# Minibinder design against an SMI1/KNR4 family protein

The target is an SMI1/KNR4 family (SUKH-1) protein from Micromonosporaceae.

Target sequence: MGSIAEDLGVALDGCLGLSDDDIQRVAEDQSVGRLPGRYVEFLQVMGRKAGRLLAGTDAFYLDILGLKQEASDVLAENSVGDLIQDGSVVFAMHQGCQVYWLPGSALDDPPVFMYQEGDRGVSKVWGSFTEFLRYERARLS

Starting binder: DEEEIERRRERRRKFSPFSVLYFKIERLFEALLEDDDISSAERFFIIIIRKVLTAVHEIVYELVFR

All structures and changes in binding described here are computed, and none has been confirmed by measurement.

## Val20→Ile, Phe23→His, Tyr61→Arg

The starting binder is the first template. Its Val20 rests on target Cys97 and Glu117, Phe23 on His94, Gln95, Cys97 and Gln98, and Tyr61 on Gln95. These swaps leave a much weaker predicted binder, with no reliable pose. Three packing residues change together, so none can be singled out.

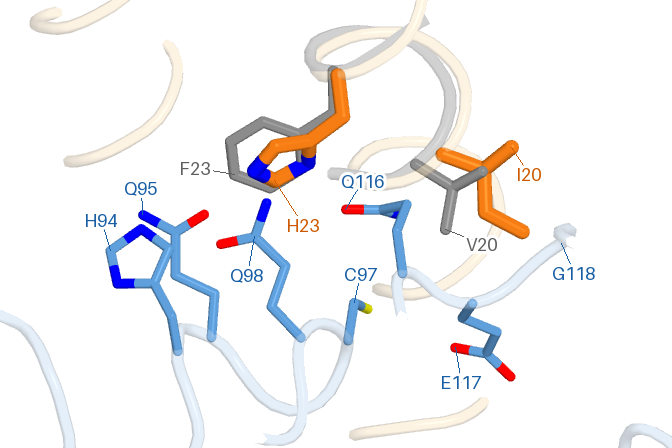
Phe23→His and Val20→Ile near target His94, Cys97 and Glu117, with old side chains gray, new ones orange and target residues blue. Dashes in these pictures mark polar contacts in a single prediction; the text goes by what most predictions agree on, which may be fewer bonds.

## Arg27→Ile

Arg27, in the binder's first helix, forms a salt bridge with target Asp119. The mutant's modelled hold is far weaker, and its placement is uncertain. Isoleucine cannot pair with a carboxylate, so this charge pair is probably an anchor.

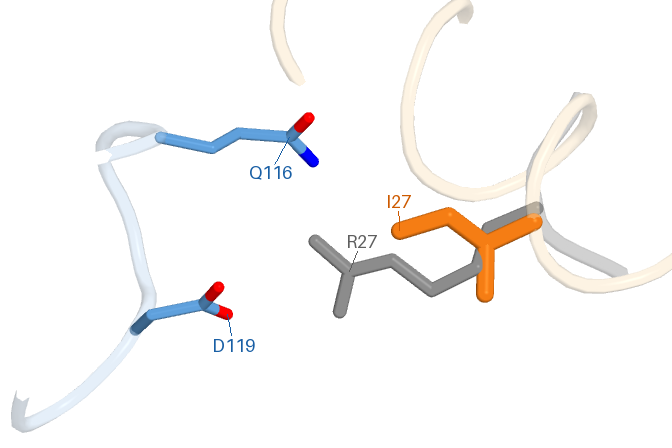
Arg27→Ile, overlaid on the template's pose, near target Gln116 and Asp119.

## Ser16→Ala, Tyr22→His, Leu28→Tyr

Ser16 grazes target Cys97 and Glu117, while Tyr22 and Leu28 make no lasting contact. The predicted interface is better, and this mutant becomes the template. Ala16 also brushes target Gln95 and Gly96, and binder Arg12 now packs against target Asp58. Alanine may steady the helix, though its contribution is not isolated.

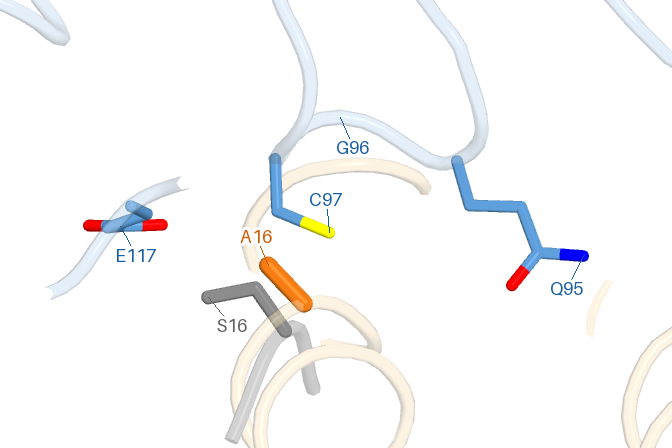
Ser16→Ala beside target Gln95, Gly96, Cys97 and Glu117.

## Phe23→Ala

Phe23 lies against target His94, Cys97 and Gln98. Predicted recognition is about the same without the ring, and the template stays. Ala23 only skims target Gln98 and Gln116. Binder Phe15, Ala16 and Ser19 gain packing along target residues 95–97, while Ser19, Val20 and His57 lose some, so the gains and losses may cancel.

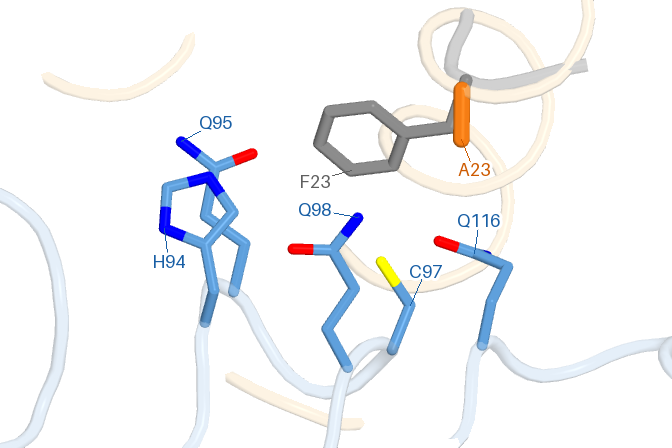
Phe23→Ala near target His94, Cys97, Gln98 and Gln116.

## Lys14→Ala, Ser19→Gly, Phe23→Ala, His57→Phe

Ser19 and His57 both hydrogen-bond to target Gln95, Phe23 packs as before, and Lys14 has no steady partner. This mutant is expected to bind more tightly and becomes the template.

Both hydrogen bonds go, but Ala23 meets target Gln116, and binder Arg12, Phe15 and Ala16 gain packing on target Met93, Gln95 and Gly96, respectively. Smaller side chains may let the first helix settle closer, although Phe23→Ala alone gave no predicted gain.

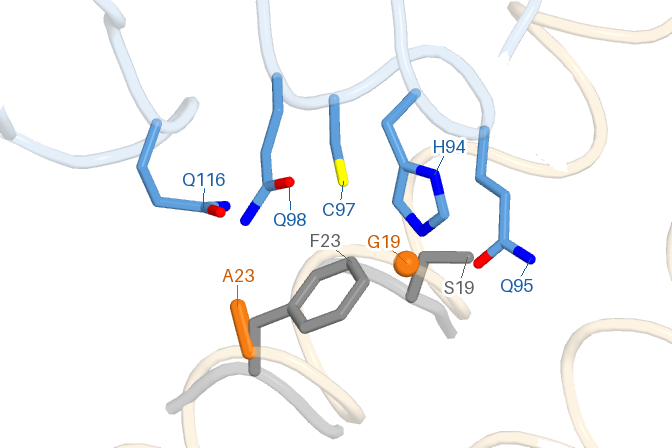
Phe23→Ala and Ser19→Gly near target Gln95, Cys97 and Gln116.

## Ile5→Met, Arg13→Met, Arg27→Glu

Ile5 touches target Leu65, and Arg27 pairs with Asp119. Arg13 bridges target Glu77 and Glu117, packs on Val74 and hydrogen-bonds to the Gly96 backbone. With these swaps, predicted binding is sharply reduced and no dependable pose emerges. Two positive charges leave an acidic surface, and Glu27 would probably repel target Asp119.

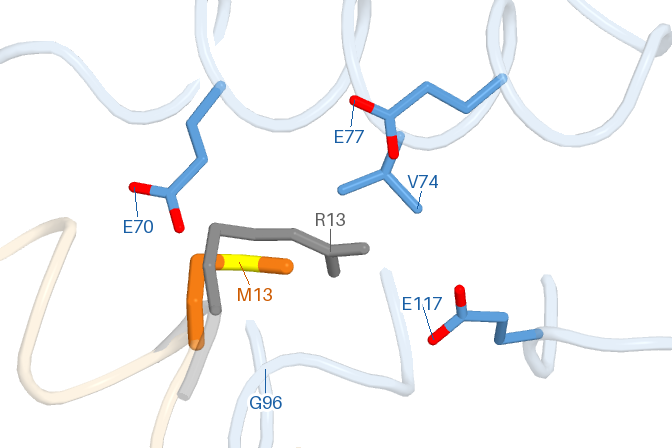
Arg13→Met near target Val74, Glu77, Gly96 and Glu117.

## Ile5→Ser, Arg9→Tyr, Arg13→Lys

Arg9 packs on target Glu70 and pairs with Asp73, while Ile5 and Arg13 sit as just described. The result is a much weaker predicted binder without a settled pose. Tyrosine gives up a charge, serine offers little packing, and lysine may not span two glutamates as arginine does. Any of these could be responsible.

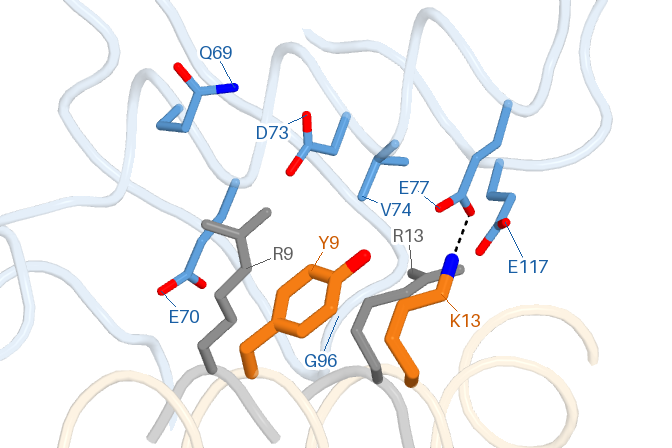
Arg13→Lys and Arg9→Tyr near target Glu70, Asp73, Glu77 and Glu117.

## Ile5→Leu, Arg13→Met, Ala16→Tyr, Phe57→Ala

Ile5 contacts target Leu65, Arg13 holds its two glutamates, Ala16 sits on Gly96, and Phe57 grazes Gln95. The computed hold is far weaker, with no trustworthy placement. Tyrosine may crowd target Gly96. Losing Arg13 is another plausible cause, but every mutant lacking it also changes Ile5.

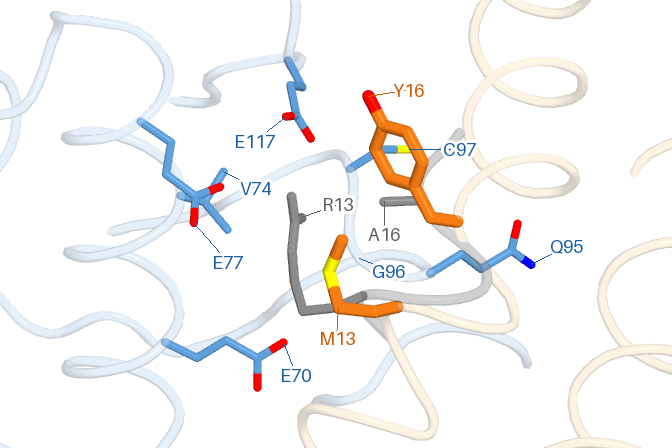
Ala16→Tyr and Arg13→Met near target Glu77, Gly96 and Glu117.

## Ile48→Glu

Ile48, in the binder's second helix, has no steady target contact. The modelled interface is about as good, and the template is kept. Glu48 likewise finds no partner, which probably explains the tolerance. Binder Lys51 loses its hydrogen bond to the target's Ser141 backbone at little apparent cost.

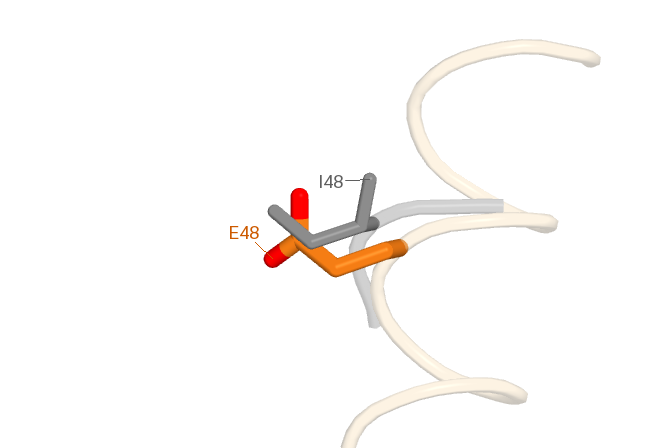
Ile48→Glu, with no target residue near enough to draw.

## Asp1→Ala, Arg12→Trp, Phe57→Leu

Arg12 bridges target Asp58 and Glu70 and packs against Glu70, Met93 and Gly96. Asp1 and Phe57 touch the target only lightly. Predicted recognition is much poorer, and the pose is unresolved. Arg12→Trp is the likeliest cause, since it puts a bulky neutral ring between two carboxylates.

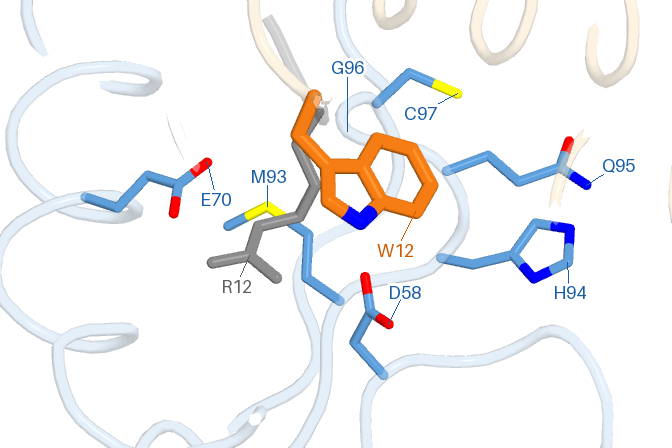
Arg12→Trp, overlaid on the template's pose, among target Asp58, Glu70, Met93 and Gly96.

## Arg50→Leu, Thr54→Ser, Glu58→Asp

In the binder's second helix, Arg50 and Thr54 lack steady contacts, and Glu58 just reaches target Ala55 and Gln95. This mutant is predicted to bind more tightly and takes over as the template.

Binder Asp58 packs on target Ala55 and Gly56 and hydrogen-bonds to Gln95. Binder Tyr61 gains contact with Gly56 and Ser54 brushes target Arg139, while Arg13 loses its backbone hydrogen bond. The shorter acid may fit this loop better, though it is not tested alone.

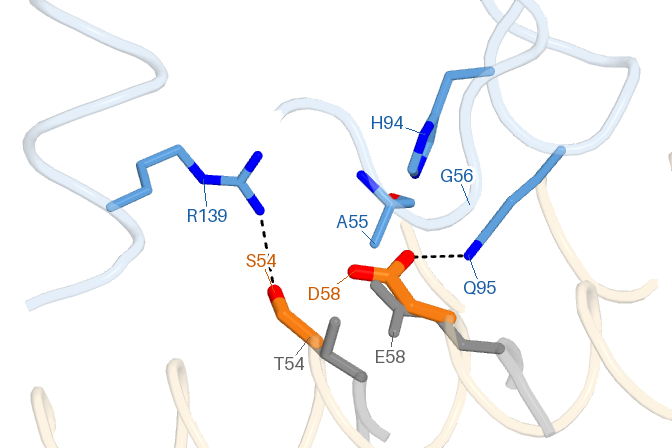
Glu58→Asp and Thr54→Ser near target Ala55, Gly56, Gln95 and Arg139.

## Arg8→Leu, Arg12→Gln, Phe15→Val, Tyr61→Asp

Arg8 engages target Leu62 and Asp63, Arg12 bridges Asp58 and Glu70, and Phe15 covers Gln95. Tyr61 packs on target Gly56, Asp58 and Gln95, hydrogen-bonding to the aspartate. Modelled binding is greatly reduced, leaving no credible pose. Losing two arginines and two rings while adding an acid near target Asp58 probably harms both charge pairing and packing.

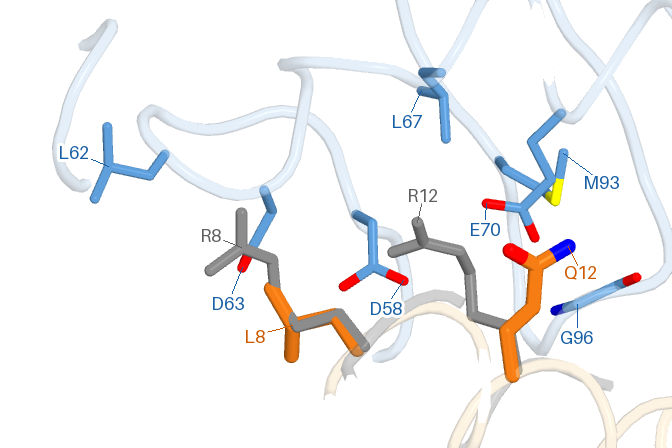
Arg12→Gln and Arg8→Leu, overlaid on the template's pose, near target Asp58, Asp63 and Glu70.

## Arg8→Lys, Ala16→Ser, His22→Phe, Arg66→Glu

Arg8 contacts target Leu62 and Asp63, and Ala16 rests on Gly96. In this template, His22 hydrogen-bonds to target Gln95, and Arg66 pairs with target Asp58 and Asp63. The swaps give a weaker predicted binder.

Lys8 keeps the salt bridge but loses target Leu62, and Ser16 packs on Gly96 and Cys97. Phe22 and Glu66 have no steady partners. The lost polar contacts probably outweigh a new hydrogen bond from the binder's Phe57 backbone to target Gln95.

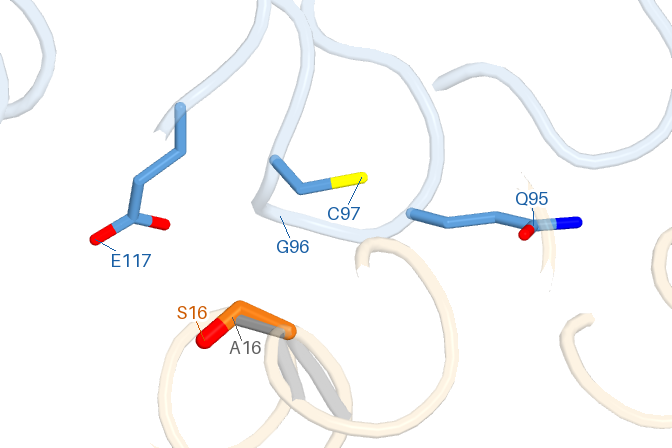
Ala16→Ser beside target Gly96 and Cys97.

## Val20→Gln

Val20 packs against target Cys97. The mutant's computed hold is weaker. Gln20 keeps that contact and reaches target Glu117, but binder His22 loses its hydrogen bond to Gln95. A larger side chain may shift the helix, which would also fit the earlier mutant containing Ile20.

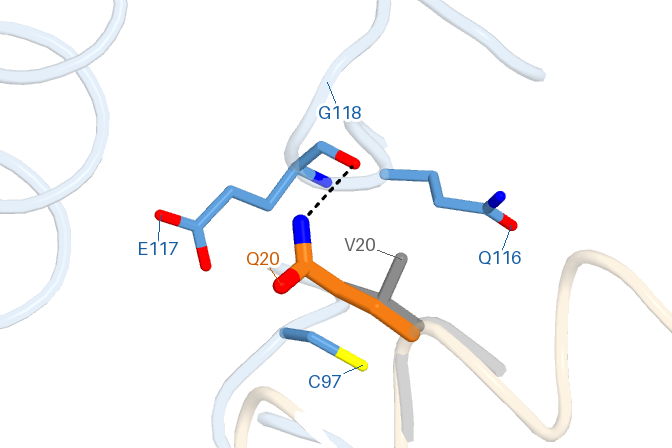
Val20→Gln near target Cys97 and Glu117.

## Gly19→Ser, Glu26→Lys, Phe57→Tyr

Gly19 skims target Gln95 and Cys97, Glu26 skims Arg139, and Phe57 skims Gln95. The predicted interface is far worse, with no convincing pose. Such light contacts do not explain the drop. Added hydroxyls might crowd target Gln95, or Lys26 might repel Arg139, although the starting binder accommodates Ser19.

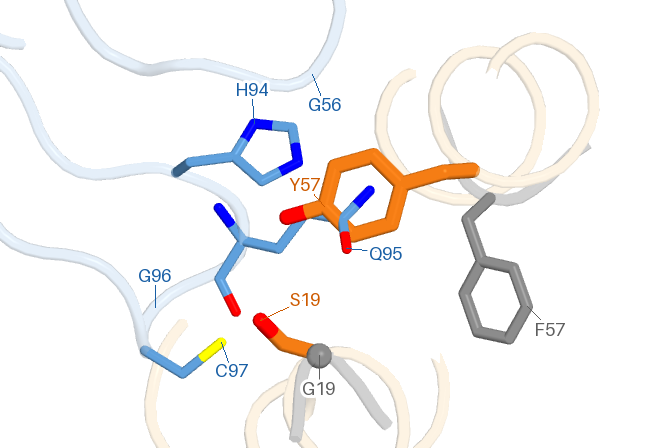
Gly19→Ser and Phe57→Tyr, overlaid on the template's pose, near target Gln95 and Cys97.

## Phe65→Met

Phe65, at the end of the binder's second helix, makes no steady target contact. Predicted recognition improves, and the swap is kept. Met65 only grazes target Asp58, and binder Arg12 loses its packing on target Met93, so the contacts do not account for the gain.

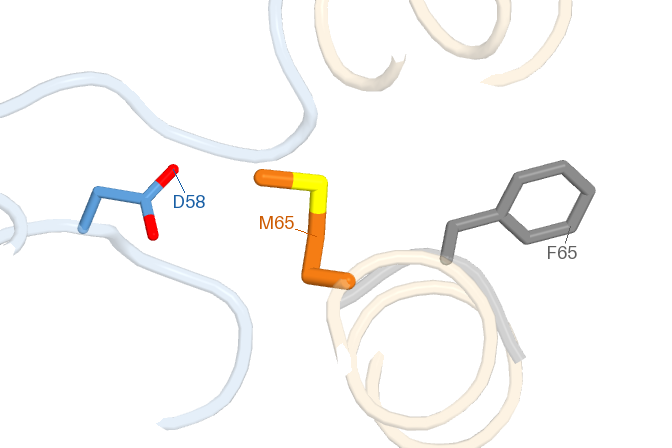
Phe65→Met near target Asp58.

## What the predictions favor

The Phe65→Met mutant is the best design overall, with a confidently modelled interface and far better predicted binding than the start.

Final binder: DEEEIERRRERRRAFAPFGVLHAKIERYFEALLEDDDISSAERFFIIIILKVLSAVFDIVYELVMR

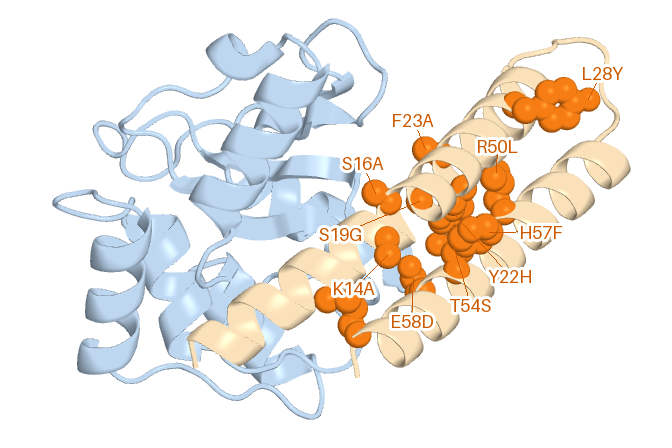
The final complex, with the target pale blue, the binder pale orange and side chains that differ from the start as orange spheres.

The predictions favor a first helix that presents arginines to the target's acids. Arg8 pairs with target Asp58 and Asp63, Arg9 with Asp73, Arg12 with Asp58 and Glu70, Arg13 with Glu77 and Glu117, and Arg27 with Asp119. Only Arg27 is tested alone, but every mutant replacing any of them fares worse.

Facing target residues 95–97, the favored design has small side chains at binder Ala16, Gly19 and Val20, and Ala23 suffices against target Gln116. Binder Phe15 and Tyr61 pack their rings on target Gln95, while binder His22 and Asp58 hydrogen-bond to it. That short acid and Tyr61 also cover target Gly56.

The models argue against removing the arginines, placing acids opposite target carboxylates, or adding bulk beside target Gly96 and Cys97. Extra contacts alone are a poor guide, as Val20→Gln shows.